# Fitting an antibody to an Actinoplanes anti-sigma factor antagonist

Our target is an anti-sigma factor antagonist from Actinoplanes. Its site spans helices and neighbouring loops, mixing charged side chains with exposed hydrophobic ones.

Here is the target: MIELSAGPAGVTRVSVTGEIDMDSSDELAAALRDAAERAGTRTVVVDFAGVTFCDSSGIRVLDEAYALTARRRIALQLVRVQPQVRRVLEIVGMTALLTHA

And here is our starting antibody Fv: VH: DVQLQESGPSLVKPSQTLSLTCSVTGDSITLLDWSWIRKFPGNRLEYMGYVNNNGKTYYNPSLKSRISITRDTSKNQYYLDLNSVTTEDTATYYCANKILLYWGQGTLVTVSA VL: DIVLTQSPATLSVTPGNSVSLSCRASQSIKHGLHWYQQKSHESPRLLIKFVDNLLSGIPSRFSGSGSGTDFTLSINSVETEDFGMYFCQQNKSFVLTFGGGTKLEIK

Here is the predicted structure of the unmutated complex.
Amino acid sequence: MIELSAGPAGVTRVSVTGEIDMDSSDELAAALRDAAERAGTRTVVVDFAGVTFCDSSGIRVLDEAYALTARRRIALQLVRVQPQVRRVLEIVGMTALLTHA
Amino acid sequence: DVQLQESGPSLVKPSQTLSLTCSVTGDSITLLDWSWIRKFPGNRLEYMGYVNNNGKTYYNPSLKSRISITRDTSKNQYYLDLNSVTTEDTATYYCANKILLYWGQGTLVTVSA
Amino acid sequence: DIVLTQSPATLSVTPGNSVSLSCRASQSIKHGLHWYQQKSHESPRLLIKFVDNLLSGIPSRFSGSGSGTDFTLSINSVETEDFGMYFCQQNKSFVLTFGGGTKLEIK
């Protein structure tokens, strides 16, 4: 389940729950694109507290979103990442998303 | 560091099953998704499929009736089985993680009578 | 399936000169295009992800550009270590597909 909400000035929050795999990752991709395209957004904060599992399909979506938000000068950050998901991100070299979390 | 190494026969007869092993060191295979890729004579690369870190499998439709990817978490290995091979399955086979960052060295498998 | 067409098939260059390699997709893949180098007797090596994002440790003489269907890998001042095969690859949709490759060889 994925929900967008407005945060403090310039922040759009994306709340994610459940497992992220090839069957569900397109929904995450759409939500991150919508968040980055919302007028006035300068930072997208993705709350991963409800994410119990993320495979390479989810990794692809996050990596793509990071590249695209960087081109638009929008910051992308993950917060509240569970230990098992954090370990996966570290192994694949995506620690930039975890900075400031 | 994650490292991958393919092993298995270098020669397989037509109609048999091609079976390969990928041995993974440096971390548990339950953390990443693992794939098989092959490179044909003439340098064409084909993505064969993968198993995700929850054990769910996704196969190239062109191979779906013939391919099986499995893993043994106690041995930190995952496997390719390709059924009913023909000479057109002759290729260098690579194991790699699904995002194609870590690759094995590749193993040439020749299918010949 | 998304077909990737690379051109030229072979590119001969004198070290020190610059080159551009083309990859064209059969349908839009937006920014979902990656570049690999494969030297003789080696596994493919990821150079660039998402069109223009160089991996750590890749020399800055490599760069990428494009979007949608037309993509370019550029190598400024080719060095002797750069000769080999170059493949583009898309991950916009499963199944992942590769281009046919461009061989970069010494002139």

All structures and binding outcomes are computed, not measured, and may be mistaken. H: and L: mark the binder's heavy and light chains, each numbered sequentially; target residues have no prefix. Each candidate modifies the best design so far, our working design.

## L:N91→S + L:F94→L

We begin in CDR-L3, where L:N91 rests against R60 and L:F94 against M22. The pair is a predicted loss for binding. No reliable pose emerges; smaller side chains may cover the site less well.

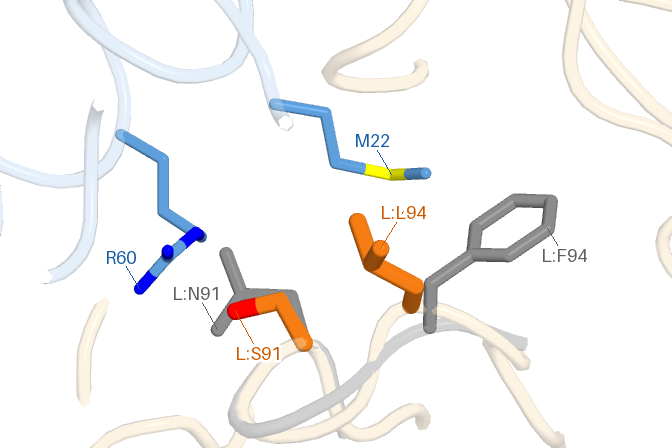
L:N91→S + L:F94→L are overlaid on the earlier pose near M22 and R60, with old side chains gray, new ones orange and target residues blue. Each close-up shows one of several predicted models, with close polar atoms joined by dashes; the discussion ignores those that don't recur across predictions.

## H:D33→L

In CDR-H1, H:D33 hydrogen-bonds to the side chain and backbone of S56, but sits near the like-charged D55. This variant lowers predicted affinity. Leucine cannot supply those bonds, which probably outweighs any relief from repulsion.

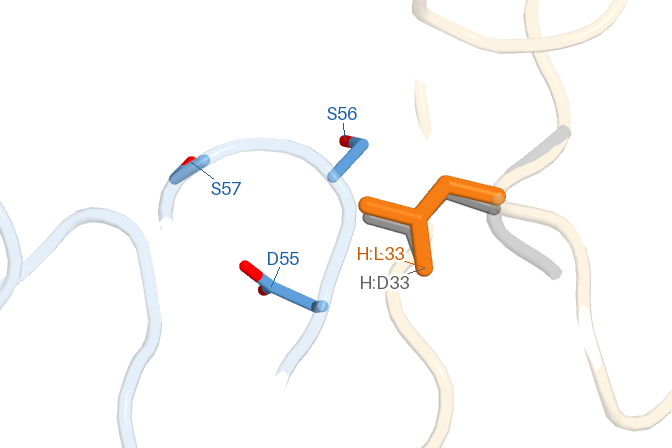
H:D33→L is overlaid on the earlier pose beside D55, S56 and S57.

## H:Y58→I + H:Y102→M

H:Y58, in CDR-H2, contacts M22, while H:Y102, in CDR-H3, hydrogen-bonds to the I91 backbone. We try both replacements, and modelled binding drops. Losing that bond may contribute, though either change could be responsible.

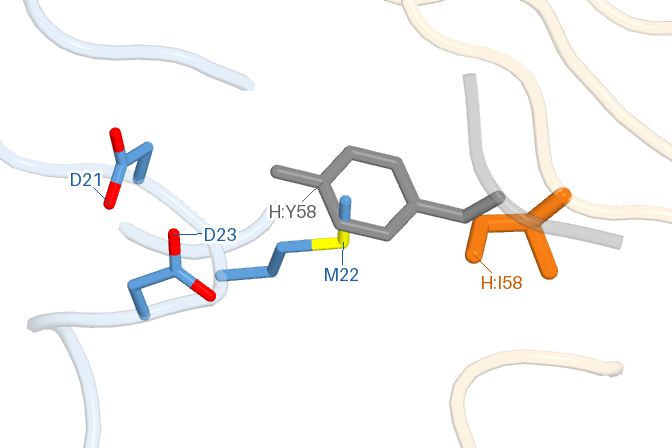
H:Y58→I appears beside D21, M22 and D23.

## H:Y58→G + L:D52→N + L:N91→H

H:Y58 touches M22, L:N91 touches R60, and L:D52 in CDR-L2 forms a salt bridge with R71. In the prediction, this candidate underperforms the working design. Neutralizing the aspartate is one plausible cost.

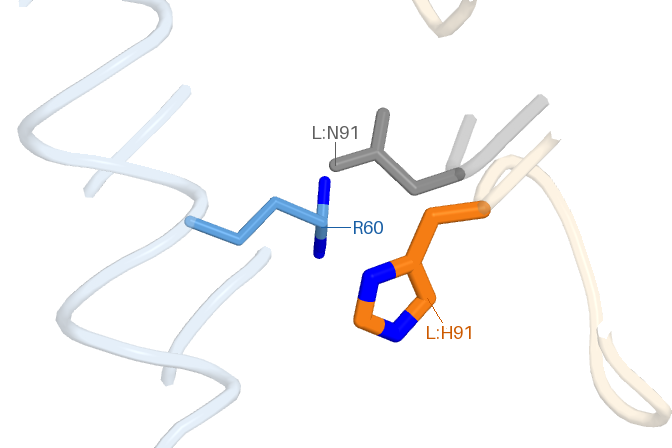
L:N91→H appears beside R60.

## H:Y58→F

Now we remove just the hydroxyl from the ring against M22. The computed effect is unfavorable for binding. The contacts don't explain why, since they include no hydrogen bond from that hydroxyl.

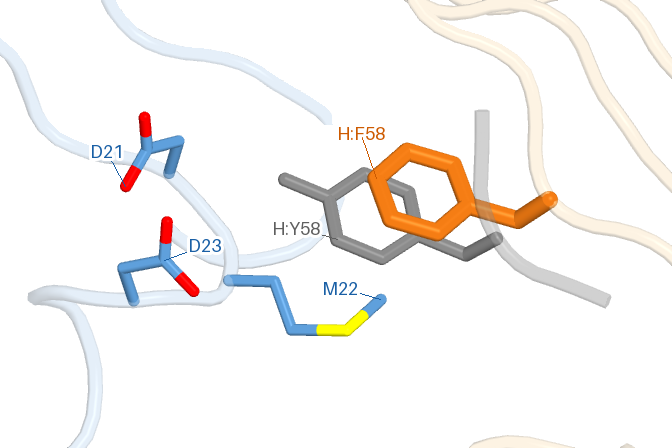
H:Y58→F is shown with D21, M22 and D23.

## H:Y58→G + L:N91→F

Here we remove the ring beside M22 and add one beside R60. Against the target, that makes for a worse predicted binder. With the pose uncertain, we cannot separate lost packing from possible crowding.

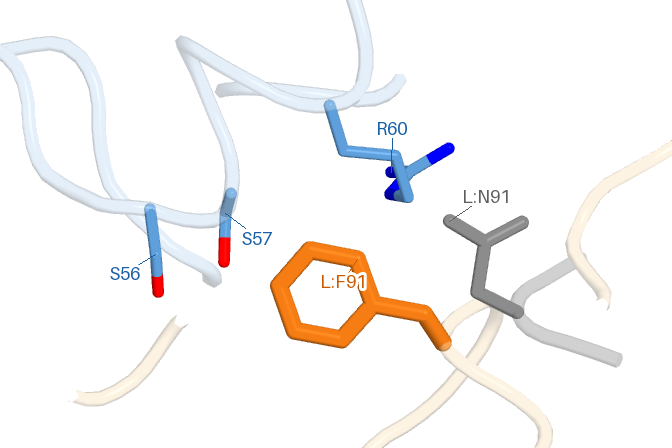
L:N91→F appears with S56, S57 and R60.

## H:K56→P + H:L101→K

H:K56 in CDR-H2 forms salt bridges with D21 and D23; H:L101 in CDR-H3 grazes V92. These replacements are a loss for modelled binding. Proline removes a charge and may distort its loop, while lysine probably suits a hydrophobic neighbour poorly.

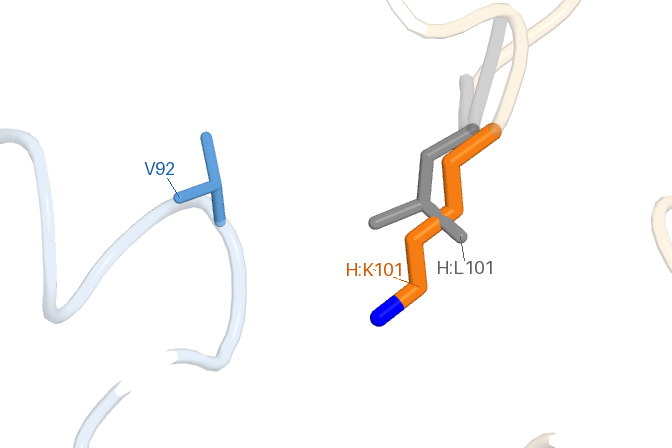
H:L101→K is overlaid on the earlier pose beside V92.

## H:N53→V

H:N53, in CDR-H2, lies against F53 and D55. The valine variant loses predicted affinity. It has no dependable pose, but a branched, nonpolar side chain may fit poorly in the loop as it stands.

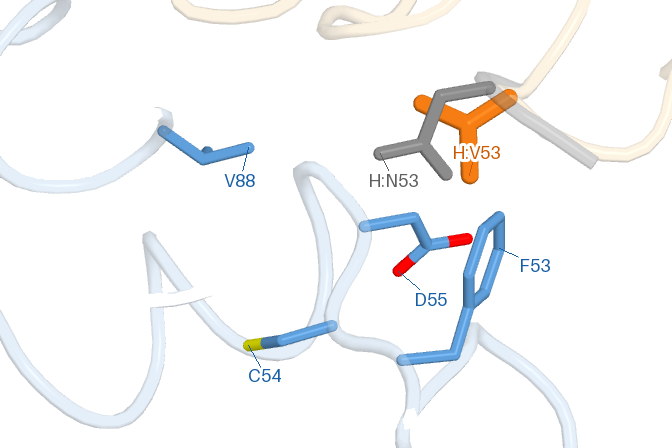
H:N53→V appears with F53, C54, D55 and V88.

## H:Y102→L + L:N91→E

H:Y102 bonds to the I91 backbone, and L:N91 meets R60. We try the pair, and binding falls in the model. Glutamate could attract R60, but its length or the missing tyrosine bond may cost more.

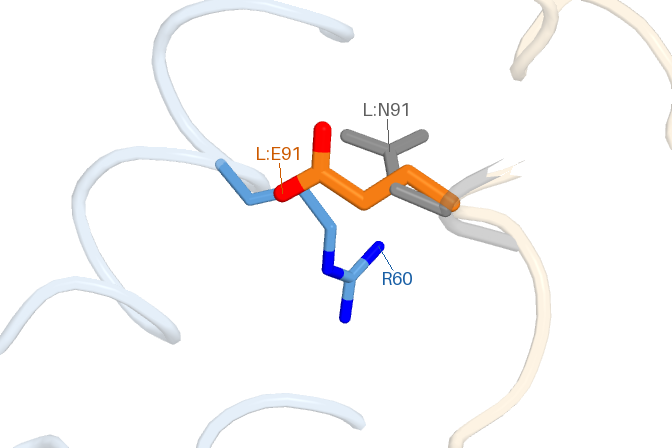
L:N91→E is overlaid on the earlier pose beside R60.

## H:D33→G + L:D52→N

These aspartates hold S56 and R71, respectively. This candidate is predicted to fall short of the working design. Giving up both hydrogen bonds and a salt bridge is the likely reason.

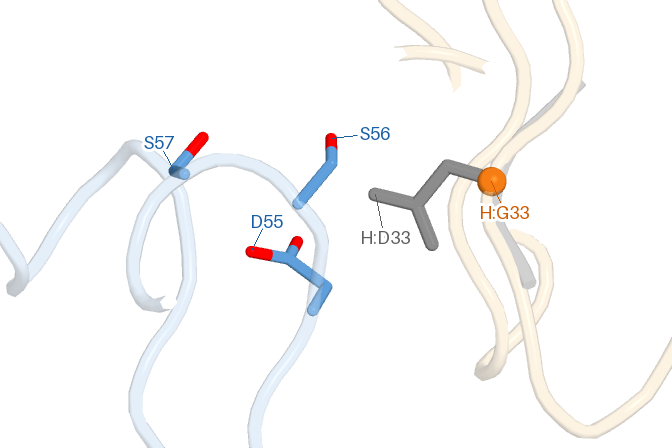
H:D33→G is overlaid on the earlier pose near D55, S56 and S57.

## H:L31→E + H:Y58→A

H:L31, in CDR-H1, leans on R87 and I91, and H:Y58 on M22. The expected effect on binding is unfavorable. Both replacements remove hydrophobic surface, perhaps more than attraction to R87 can repay. Our working design is still the starting one.

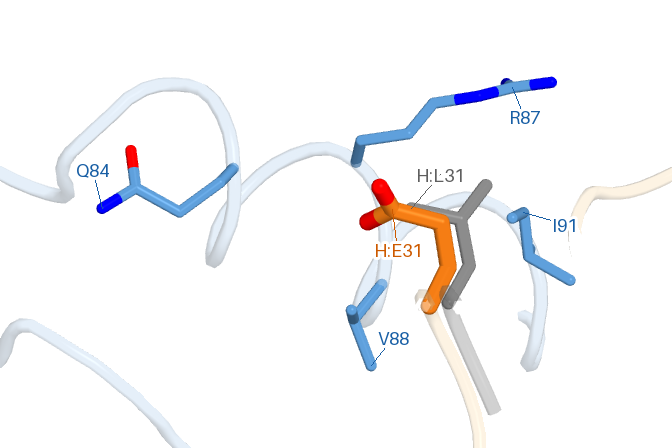
H:L31→E is overlaid on the earlier pose near Q84, R87, V88 and I91.

## H:K98→N

In CDR-H3, H:K98 presses against S56. This replacement makes for a far better predicted binder, and we carry it forward.

Asparagine keeps that contact and adds a hydrogen bond to S56. Elsewhere, H:D27 gains contact with I91, and H:N53 bonds to the C54 backbone. A short, neutral amide probably suits the serine better than a long, charged lysine, letting neighbouring loops settle too.

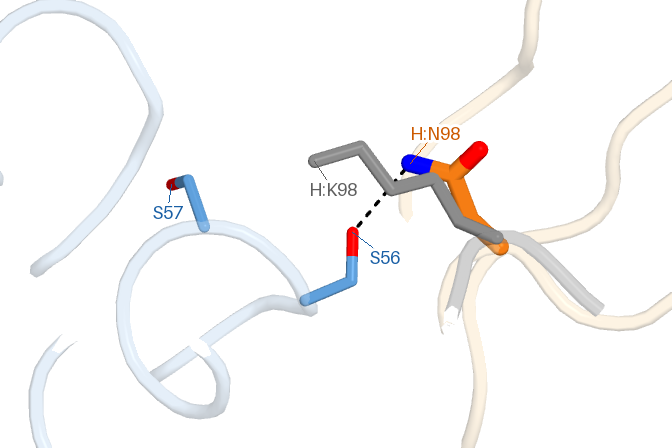
H:K98→N appears beside S56 and S57.

## H:N52→G + L:F94→L

H:N52, in CDR-H2, hydrogen-bonds to D55, and L:F94 touches M22. The variant brings a predicted affinity loss, so we leave it behind.

Leucine still reaches M22, but glycine makes no lasting contact, and the bond from H:N53 to C54 disappears. New packing elsewhere, on V88 and I59, apparently cannot offset what may be a looser loop.

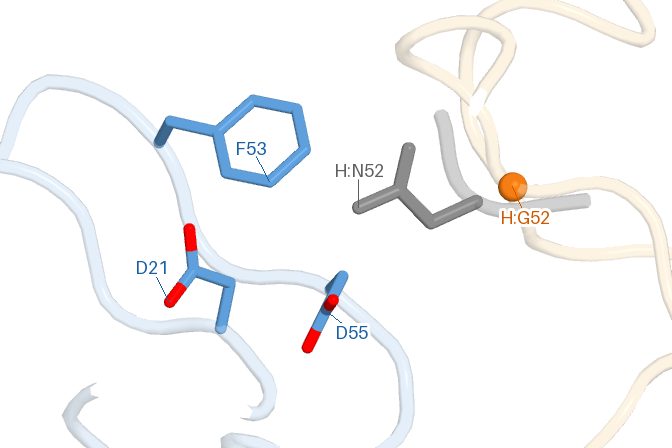
H:N52→G appears with D21, F53 and D55.

## H:I99→N + L:N91→D

H:I99, in CDR-H3, sits against V92, and L:N91 against R60. We try them together; modelled binding rises, and both stay.

H:N99 only brushes S56, I59, R60 and V92. L:D91 keeps the R60 contact and adds a backbone hydrogen bond. A short acid plausibly complements that arginine, though we cannot credit either replacement alone.

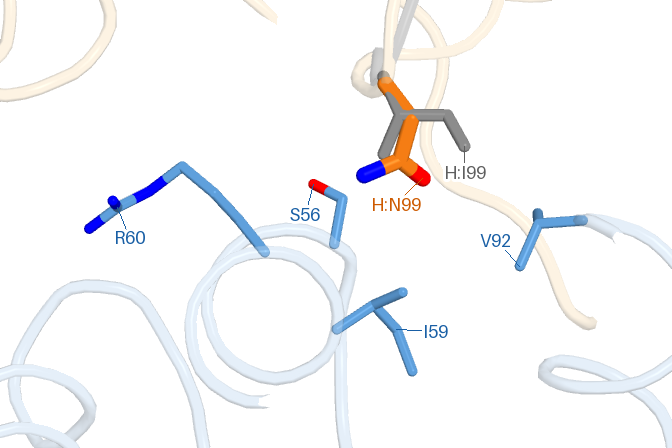
H:I99→N is shown with S56, I59, R60 and V92.

## H:Y58→R

We return to the tyrosine against M22. With arginine there, the binder underperforms the working design by a wide predicted margin. No convincing pose remains; perhaps arginine cannot replace the ring's packing in these surroundings.

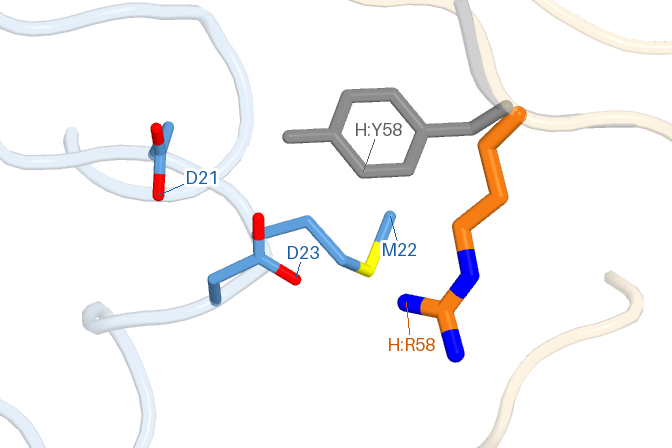
H:Y58→R is overlaid on the earlier pose beside D21, M22 and D23.

## H:Y50→N + H:N99→A + L:F50→M

H:Y50 in CDR-H2 and H:N99 make only glancing contacts around S56. L:F50, in CDR-L2, lies across D63, E64 and A67, with a backbone hydrogen bond to R71. The computed effect is strongly unfavorable for binding. Losing that broad aromatic contact may matter, but three changes and an unresolved pose leave the cause open.

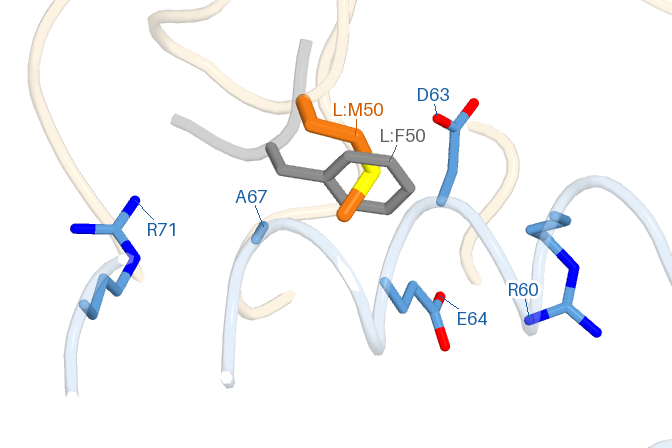
L:F50→M appears with R60, D63, E64, A67 and R71.

## H:N54→K + L:N53→V

H:N54, in CDR-H2, contacts F53, while L:N53, in CDR-L2, just reaches A67. Against the target, the pair makes for a better predicted binder, and we keep both.

Lysine retains F53 and adds a salt bridge to E19, while valine still only skims A67. The new charge pair is the likelier explanation, although it isn't tested separately.

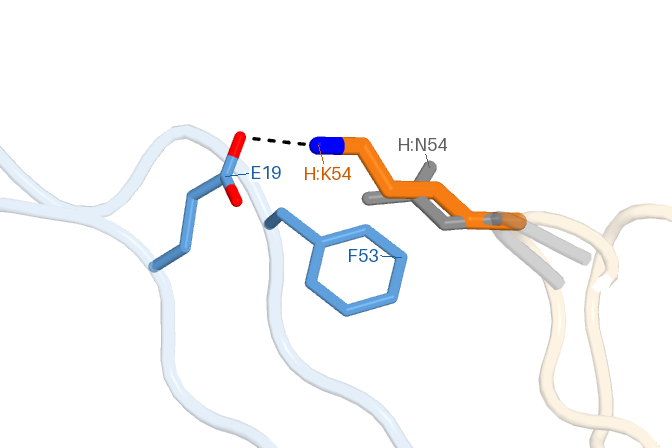
H:N54→K appears beside E19 and F53.

## H:N52→M + H:N53→V + H:Y58→R

All three sit in CDR-H2. H:N52 bonds to D55, H:N53 touches F53 and D55 and bonds to the C54 backbone, and H:Y58 meets M22. This candidate outperforms the working design in the prediction, and we adopt it.

H:M52 and H:R58 both contact M22, and H:V53 rests on F53. H:N99 settles against S56 and I59, and L:V53 reaches Y66. Both asparagine hydrogen bonds go, as do the H:K56 bridge to D23 and the packing of L:F94 on M22 and H:D33 on D55.

Notice that H:N53→V and H:Y58→R each lose alone in earlier designs. Methionine may supply packing that accommodates them, but we never see it in isolation.

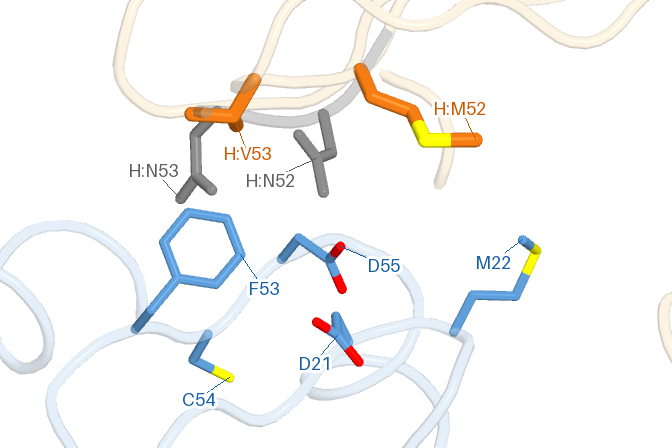
H:N53→V + H:N52→M appear with D21, M22, F53, C54 and D55.

## What this target wants

That candidate is our best overall, predicted to bind far better than the start. It carries H:N52→M + H:N53→V + H:N54→K + H:Y58→R + H:K98→N + H:I99→N + L:N53→V + L:N91→D.

Here is its sequence: VH: DVQLQESGPSLVKPSQTLSLTCSVTGDSITLLDWSWIRKFPGNRLEYMGYVMVKGKTRYNPSLKSRISITRDTSKNQYYLDLNSVTTEDTATYYCANNNLLYWGQGTLVTVSA VL: DIVLTQSPATLSVTPGNSVSLSCRASQSIKHGLHWYQQKSHESPRLLIKFVDVLLSGIPSRFSGSGSGTDFTLSINSVETEDFGMYFCQQDKSFVLTFGGGTKLEIK

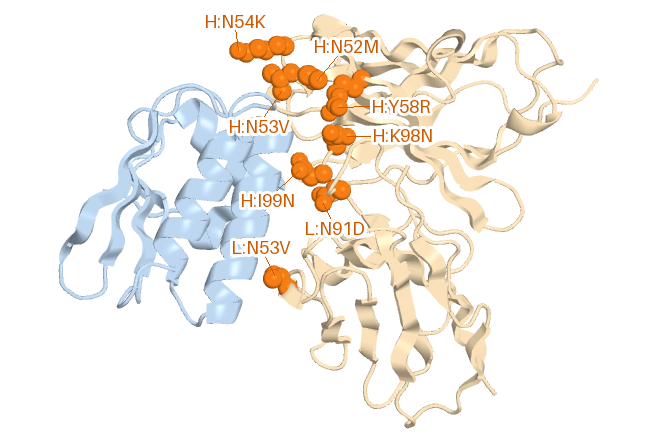
The whole final complex shows the target in pale blue, the binder in pale orange and side chains changed from the start as orange spheres.

The predictions favor short polar side chains around S56: H:D33, H:N99 and especially H:N98, the only gain traced to one replacement. Around them, they favor complementary charges, pairing H:D27 with R87, H:K54 with E19, L:K49 with D63, L:D52 with R71, and L:D91 with R60.

They also favor covering the nonpolar patches: H:M52 on M22, H:V53 on F53, H:L31 and H:Y102 on I91, H:L101 on V92, and L:F50 and L:V53 around A67.

They argue against leucine at H:33, lysine at H:98, and replacing H:Y58 by itself. Combinations that remove L:F50, L:D52 or H:Y102 also fare poorly. And they favor judging CDR-H2 as a unit, because a replacement that loses alone can belong to a combination that gains.